A minibinder against a nuclear transport factor 2 family protein

The target is a nuclear transport factor 2 family protein from Nocardia.

Target sequence: MFDRTIATRALTVCALAALLTGTAACGGSDKESGGTPSSTRAPSVTEAVSSTYQRFFNGSTTADQKIALLENGQAFAATIKAQAGSAMAKSTTATVSNVASSGTDHADVTFTILFDGKPALAGQSGTAVRTDGAWKVTAATFCALLTLEGNPPPVCATPAPTPTS

Starting binder sequence: GNPSALNELIREFPRFLRIMAVVYREMVRRKGGKALSREELREFLELFRGFAEDFYRRLAEIA

Modelled complex:
């Protein structure tokens, strides 16, 4: 029962701004409509970090996928799998309201955890780290949430992992 | 009875209560310690009830 903006459906009014596609991006091989760009574009830091947080805290994301989205995720595998079956875990989503880069491979994140679409933990502080070309939720962020829960796993008592390869 | 399912419920319920307590404290903290509005309290209680009903249903299934 969260339909507050039902009237905001017809925003097609200002959709013309999409003409930016005509920028000097391509060699103009107007072969077909449908825009089959032959090149891919990397997402911005904000887009990538937001996607990582939203996926990691989403109840529909599998345990294996969550492990891959988390810094040192294998060390949390048992914890992630143990939590996956509960109604609360399945109802979980997250939104990201701010991403601020703090270096090429680090970002500060402000996010909200929702249960059943209702804000439950609003305005939480977290971080993200980029490793092997992928942005991940930091172990410190997950450990802080597990500590709030009152029984953090032993891995949260160890110093942060040092990924030296 | 399934004693394994009962043991799981007994372990899960205290954790659920701890998480809900955190949720409540965070709601109050974000208001600067001020009391929740009537609507905020209702939203919290609805969330609590939804999950608590799941525990009740699961307990009844074990009996």
């Amino acid at each position: 029962m969260f339909d507050r903006t039902i009237a905001t459906r017809a925003l097609t009014v200002c959709a013309l701004a999409a003409l930016l596609t005509g920028t000097a991006a391509c060699g103009g091989s107007d072969k077909e409509s449908g825009g089959t760009p032959s090149s891919t574009r990397a997402p911005s830091v904000t887009e990538a970090v937001s996607s990582t947080y939203q996926r990691f805290f989403n109840g529909s994301t599998t345990a294996d996928q969550k492990i891959a989205l988390l810094e040192n995720g294998q060390a949390f595998a048992a914890t992630i799998k143990a939590q996956a079956g509960s109604a609360m875990a399945k109802s979980t989503t997250a939104t990201v309201s701010n991403v601020a880069s703090s270096g090429t491979d680090h970002a500060d994140v402000t996010f909200t955890i929702l249960f059943d679409g209702k804000p439950a933990l609003a305005g939480q502080s977290g971080t993200a780290v980029r490793t092997d070309g992928a942005w991940k939720v930091t172990a410190a962020t997950f450990c802080a949430l597990l500590t709030l829960e009152g029984n953090p796993p032993p891995v949260c008592a160890t110093p942060a992992p040092t990924p030296t390869s | 009875g399934n004693p394994s399912a009962l043991n799981e419920l007994i372990r899960e319920f205290p954790r659920f209560l701890r998480i809900m307590a955190v949720v409540y404290r965070e709601m109050v903290r974000r208001k600067g310690g001020k009391a929740l509005s009537r609507e905020e309290l209702r939203e919290f209680l609805e969330l609590f009830r939804g999950f608590a009903e799941d525990f009740y249903r699961r307990l009844a299934e074990i009996a």

All structures and binding effects described here are predicted by computation, and none has been measured.

The first candidate carries Met27Trp, in the binder's first helix, and computed binding goes up. Methionine has no steady contact with the target, whereas tryptophan forms a hydrogen bond to the backbone of the target's Ala120. In the second helix, the binder's Leu47 now packs against Ala120 too, and its Phe48 against the target's Phe115. The indole probably helps by offering a hydrogen bond donor on a rigid, largely nonpolar frame. This design becomes the incumbent, the best so far, on which subsequent candidates are built and against which they are judged.

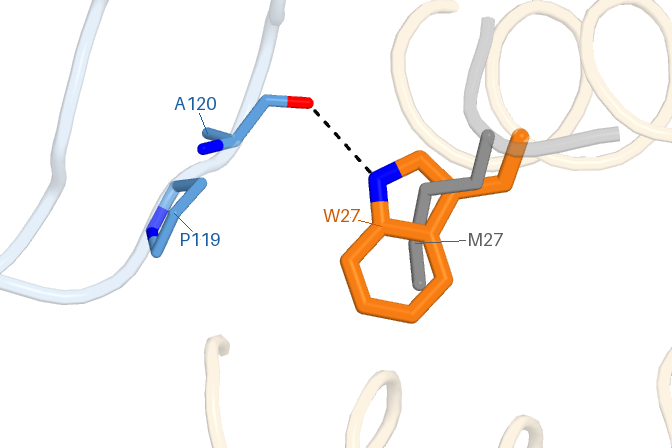
Met27Trp beside the target's Pro119 and Ala120, with the old side chain in gray, the new one in orange and target residues in blue. Each close-up shows one of several predicted models, with close polar atoms joined by dashes; some don't hold up in repeat predictions, and the text doesn't count them.

Phe16Met and Val23Phe, both in the first helix, together give a lower predicted affinity. The binder's Phe16 rests against the target's Met88, which methionine only grazes. Phe23 keeps valine's contacts with the target's Ala120 and Leu121 and adds Phe115, but the binder's Ile19 loses its own contact with Phe115. The larger ring may simply displace a neighbor, though either substitution could be responsible. The incumbent stays.

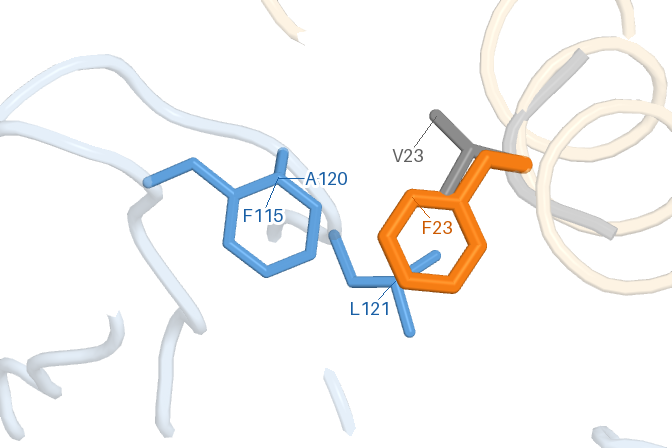
Val23Phe with the target's Phe115, Ala120 and Leu121.

Next, Arg30Gln in the first helix and Ala60Arg in the second bring a predicted gain. Arg30 both packs against the target's Ala122 and hydrogen-bonds to its backbone; glutamine keeps only the bond, which a neutral amide can supply. Position 60 has no steady target contact in either form. The contacts do not explain the improvement or show which substitution produces it. Both pass into the new incumbent.

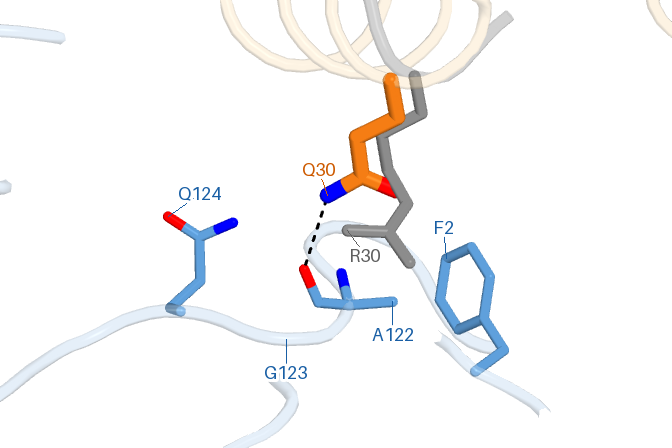
Arg30Gln with the target's Phe2, Ala122, Gly123 and Gln124.

With Val23Pro and Arg25Met in the first helix, computed binding goes down sharply. In the incumbent, Val23 lies against the target's Ala120 and Leu121, and Arg25 just brushes its Leu148. The candidate cannot be placed on the target with confidence, so its contacts are unknown. Proline is the likelier culprit, since it lacks the backbone amide hydrogen that a helix needs at an interior position. Neither substitution is kept.

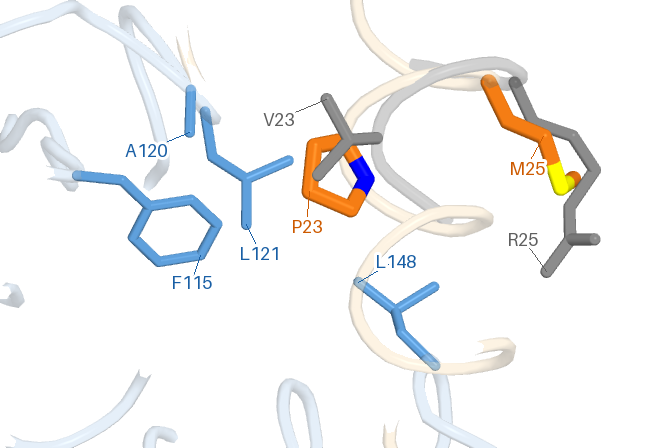
Val23Pro and Arg25Met, with the variant laid onto the earlier design's pose beside the target's Phe115, Ala120, Leu121 and Leu148.

Ile19Val and Val22Ala shorten two side chains of the first helix, and predicted affinity is higher. Each retains its partners on the target: Met88, Phe115 and Glu149 for position 19, and Leu148 for position 22. The binder shifts, however. Its Arg18 gains a salt bridge to Glu149 and its Arg25 a hydrogen bond to the backbone of Leu148, while its Phe16 leaves Met88. Smaller side chains plausibly let the helix settle where these polar groups can reach. The pair, whose effects are not separated, is carried forward in the new incumbent.

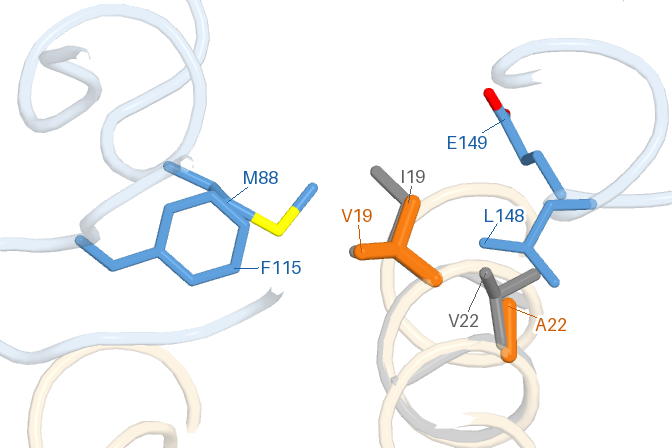
Ile19Val and Val22Ala, with the old binder laid onto the new pose beside the target's Met88, Phe115, Leu148 and Glu149.

Phe51Ile, in the second helix, leaves computed binding essentially unchanged. Isoleucine covers the same target residues as phenylalanine, namely Ala87, Met88, Ser91 and Phe115, and the binder's Glu12 picks up a hydrogen bond to the backbone of Ala87. This mostly nonpolar patch appears to accept an aliphatic side chain as readily as a ring. The incumbent remains.

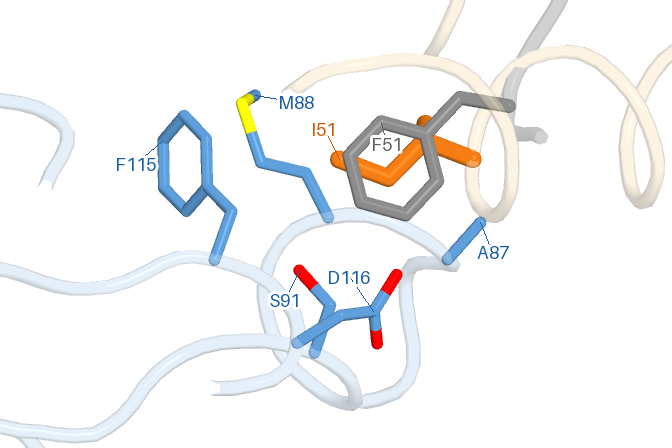
Phe51Ile with the target's Ala87, Met88, Ser91, Phe115 and Asp116.

When Phe51Ile is joined by Ser4Glu, near the binder's amino terminus, predicted affinity is again about the same. Position 4 has no steady target contact before or after, and Ile51 and Glu12 behave as in the previous candidate. The binder's Glu46 gains packing against the target's Lys118, while its Leu47 comes away from Phe115. These rearrangements seem to count for little overall, and the candidate is set aside.

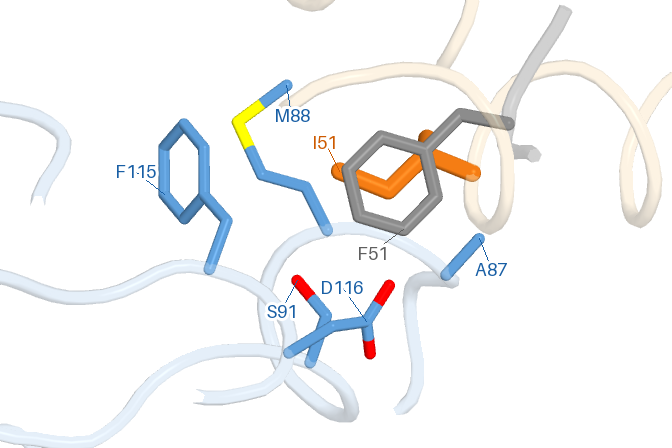
Phe51Ile, in the candidate that also carries Ser4Glu, with the target's Ala87, Met88, Ser91, Phe115 and Asp116.

Glu39Arg and Glu46Asp, both in the second helix, produce a predicted loss. Position 39 makes no steady target contact with either charge, and the shorter aspartate gives up Glu46's faint contact with the target's Lys118. The pose moves: the binder's Phe16 returns to Met88, but its Arg18 loses the salt bridge to Glu149 and its Phe48 leaves Phe115. The cost may lie in this repositioning, and the incumbent stands.

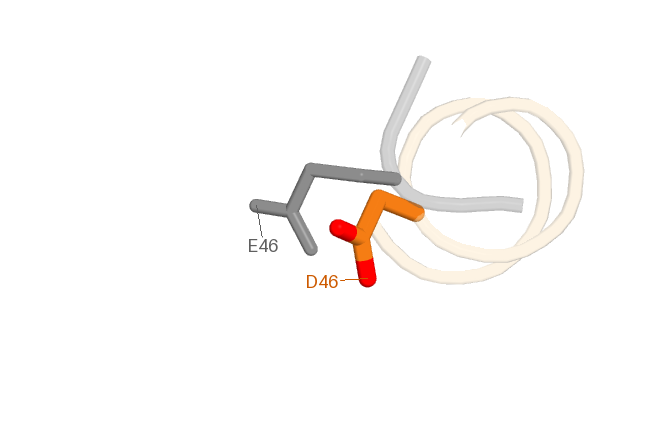
Glu46Asp, with the old binder laid onto the new pose and no target residue near enough to be drawn.

On its own, Glu46Asp also makes computed binding go down. The faint Lys118 contact again disappears, and the pose shifts with the same exchanges, except that the binder's Arg18 now hydrogen-bonds to the backbone of the target's Glu149. Glu39Arg is therefore not needed for a loss. Aspartate has less reach than glutamate and suits a helix less well, which might unsettle the fit in this setting. It is not adopted.

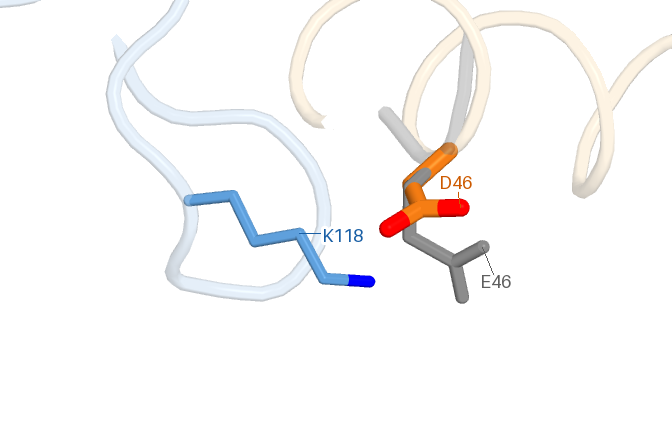
Glu46Asp with the target's Lys118.

Leu9Val in the first helix and Leu47Ile in the second make no appreciable difference to predicted affinity. Position 9 has no steady target contact either way. Leu47 packs against the target's Phe115, Lys118 and Ala120, and isoleucine keeps all but Ala120. As the pose shifts, the binder's Glu12 bonds to the backbone of Ala87 and its Phe16 meets Met88, while its Phe48 and Phe51 part from Phe115 and Ala87, respectively. The exchanges apparently balance, and the incumbent is retained.

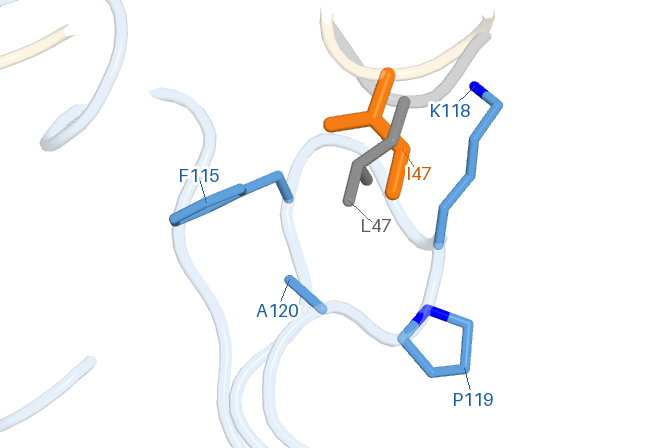
Leu47Ile with the target's Phe115, Lys118, Pro119 and Ala120.

For Arg15Leu in the first helix with Leu47Val in the second, predicted affinity is lower. Arg15 packs against the target's Gln83 and Glu149 and forms a salt bridge with the latter; leucine keeps only Gln83. The binder's Arg18 loses its bridge as well. Val47 still meets Phe115 and Ala120 but no longer Lys118. Leaving Glu149 without either salt bridge is a plausible cause, although the smaller valine may contribute. Both substitutions are dropped.

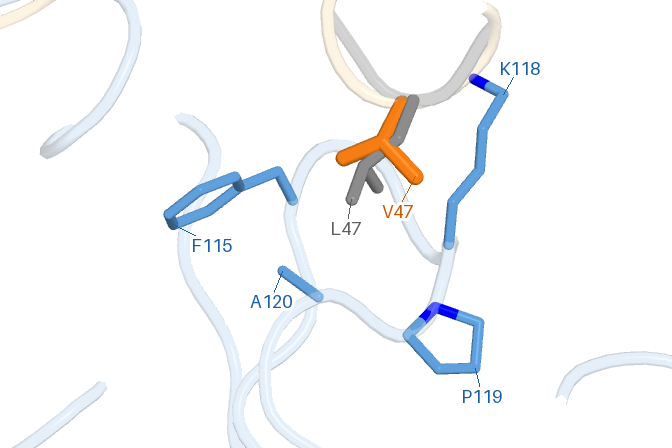
Leu47Val, with the old binder laid onto the new pose beside the target's Phe115, Lys118, Pro119 and Ala120.

Glu8Arg reverses a charge early in the first helix, and the result is a predicted loss. Neither side chain touches the target steadily, yet the pose shifts and the binder's Phe48 slips off the target's Phe115. Contacts at the substituted position offer no explanation, so any effect is presumably indirect. The incumbent keeps Glu8.

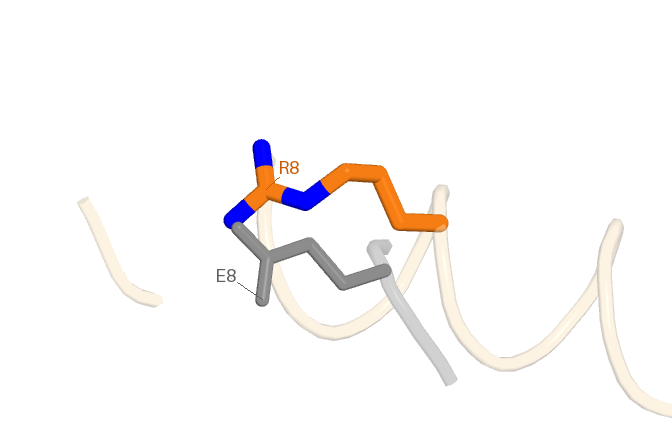
Glu8Arg, with no target residue near enough to be drawn.

Computed binding goes down for Arg15Lys in the first helix paired with Phe51Tyr in the second. Lysine holds none of arginine's contacts with the target's Gln83 and Glu149. Tyrosine keeps Ala87 and Met88 but loses Ser91 and Phe115. In the shifted pose, the binder's Phe16 and Phe48 meet Met88, while its Glu12 leaves Ser86 and its Arg18 loses the salt bridge. Lysine may lack the reach and broad bonding surface of arginine, and a hydroxyl may fit the nonpolar patch poorly. Neither is retained.

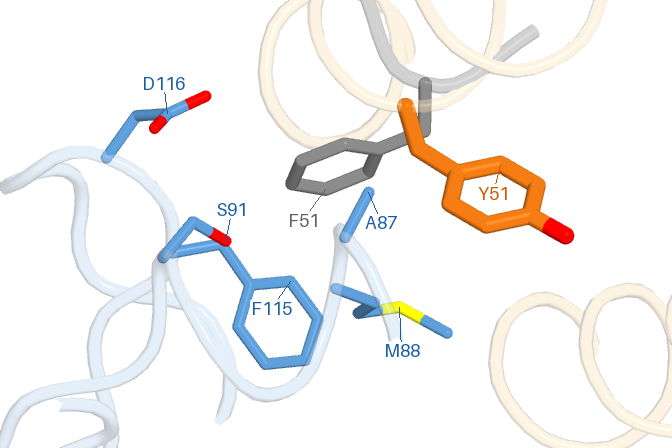
Phe51Tyr with the target's Ala87, Met88, Ser91, Phe115 and Asp116.

Val19Gln in the first helix, together with Leu36Met in the connecting loop, gives a large predicted loss. Position 36 has no steady target contact in either form. Glutamine still packs against the target's Met88 and Glu149, and adds a hydrogen bond to Glu149, but gives up Phe115. The binder's Arg15 and Arg18 both lose their salt bridges, and Arg15 also leaves Gln83. The amide seems to compete with the arginines for Glu149 while serving the nonpolar neighbors less well. The incumbent is unchanged.

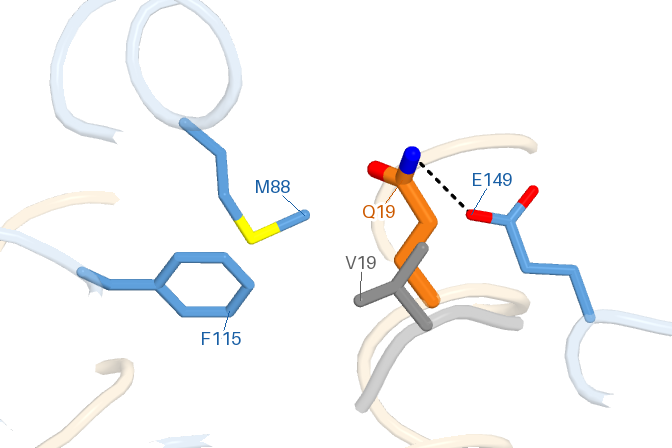
Val19Gln with the target's Met88, Phe115 and Glu149.

With Glu12Asp and Val19Leu, both in the first helix, predicted affinity is far lower. Aspartate loses glutamate's contact with the target's Ser86. Leucine keeps Met88 and Phe115 but not Glu149, the pose shifts, and the binder's Arg18 salt bridge breaks. Taken with the isoleucine and glutamine designs, this suggests that position 19 suits a compact, branched nonpolar side chain, though every comparison includes a second substitution. The candidate is discarded.

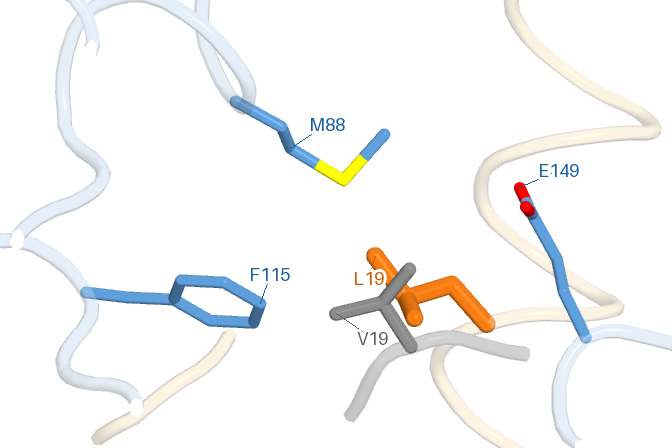
Val19Leu with the target's Met88, Phe115 and Glu149.

Arg18Val in the first helix, combined with Glu46Asp in the second, leaves computed binding about level. Arg18 bridges to the target's Glu149 and packs against Asn151, whereas valine only packs against Glu149. The binder's Arg15 loses its packing on Glu149 but keeps its salt bridge, and Asp46 this time preserves the faint contact with the target's Lys118. The Arg18 bridge thus looks dispensable here, and the cost of Asp46 appears to depend on context. The incumbent stays in place.

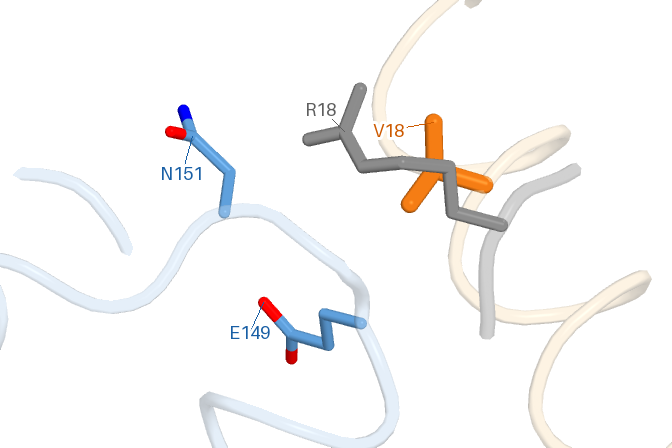
Arg18Val with the target's Glu149 and Asn151.

Glu12Arg and Arg15Lys, in the first helix, send computed binding steeply down. Glu12 packs against the target's Ser86, but arginine only skims Gly85 and Ser86. Lys15 keeps Gln83 and loses Glu149, and as the pose shifts the binder's Arg18 loses its bridge too. Once more, a positive charge at position 15 seems insufficient to stand in for arginine, although the charge reversal at position 12 may share the blame. The candidate is not taken forward.

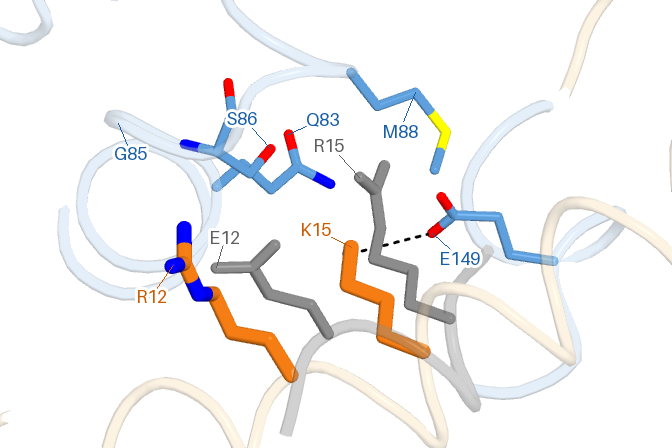
Glu12Arg and Arg15Lys with the target's Gln83, Gly85, Ser86, Met88 and Glu149.

The best design overall is the incumbent carrying Ile19Val, Val22Ala, Met27Trp, Arg30Gln and Ala60Arg. Its predicted affinity is far higher than that of the starting binder, and its interface is modelled with confidence.

Final binder sequence: GNPSALNELIREFPRFLRVMAAVYREWVRQKGGKALSREELREFLELFRGFAEDFYRRLREIA

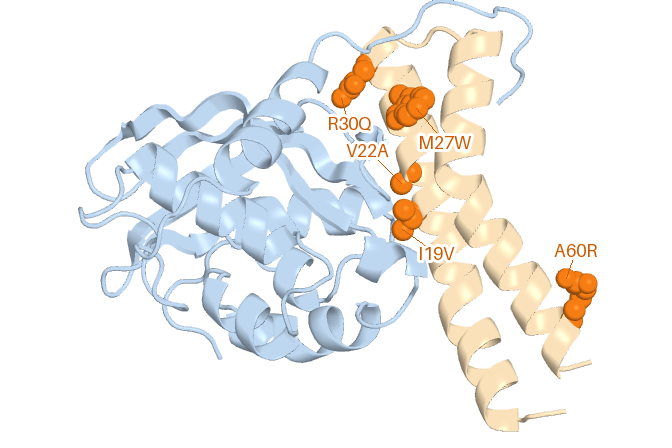
The final complex, with the target in pale blue, the binder in pale orange and side chains that differ from the start as orange spheres.

For this target, the predictions favor a nonpolar center around its Met88 and Phe115, flanked by polar anchors. The binder's first helix supplies small side chains: Val19 against both residues, Ala22 against Leu148, and Val23 against Ala120 and Leu121. The second helix completes the cover of Phe115 with Leu47, Phe48 and Phe51, and isoleucine is tolerated at position 47 or 51.

On one flank, the predictions favor Arg15 paired with the target's Glu149, while Arg18 appears more replaceable. Nearby, the binder's Glu12 rests on Ser86 and its Arg25 bonds to the backbone of Leu148. On the other flank, the binder's Trp27 and Gln30 bond to the backbone of Ala120 and Ala122, and its Glu26 packs against Leu121 and bonds to Gln124. Of the retained substitutions, only Trp27 shows a predicted gain in isolation.

The predictions disfavor replacing Arg15 or Glu12, glutamine or leucine at position 19, proline or phenylalanine at 23, and tyrosine at 51, although all these cautions come from paired substitutions. Glu8Arg and Glu46Asp each lower computed binding alone, so positions with little or no target contact also call for care.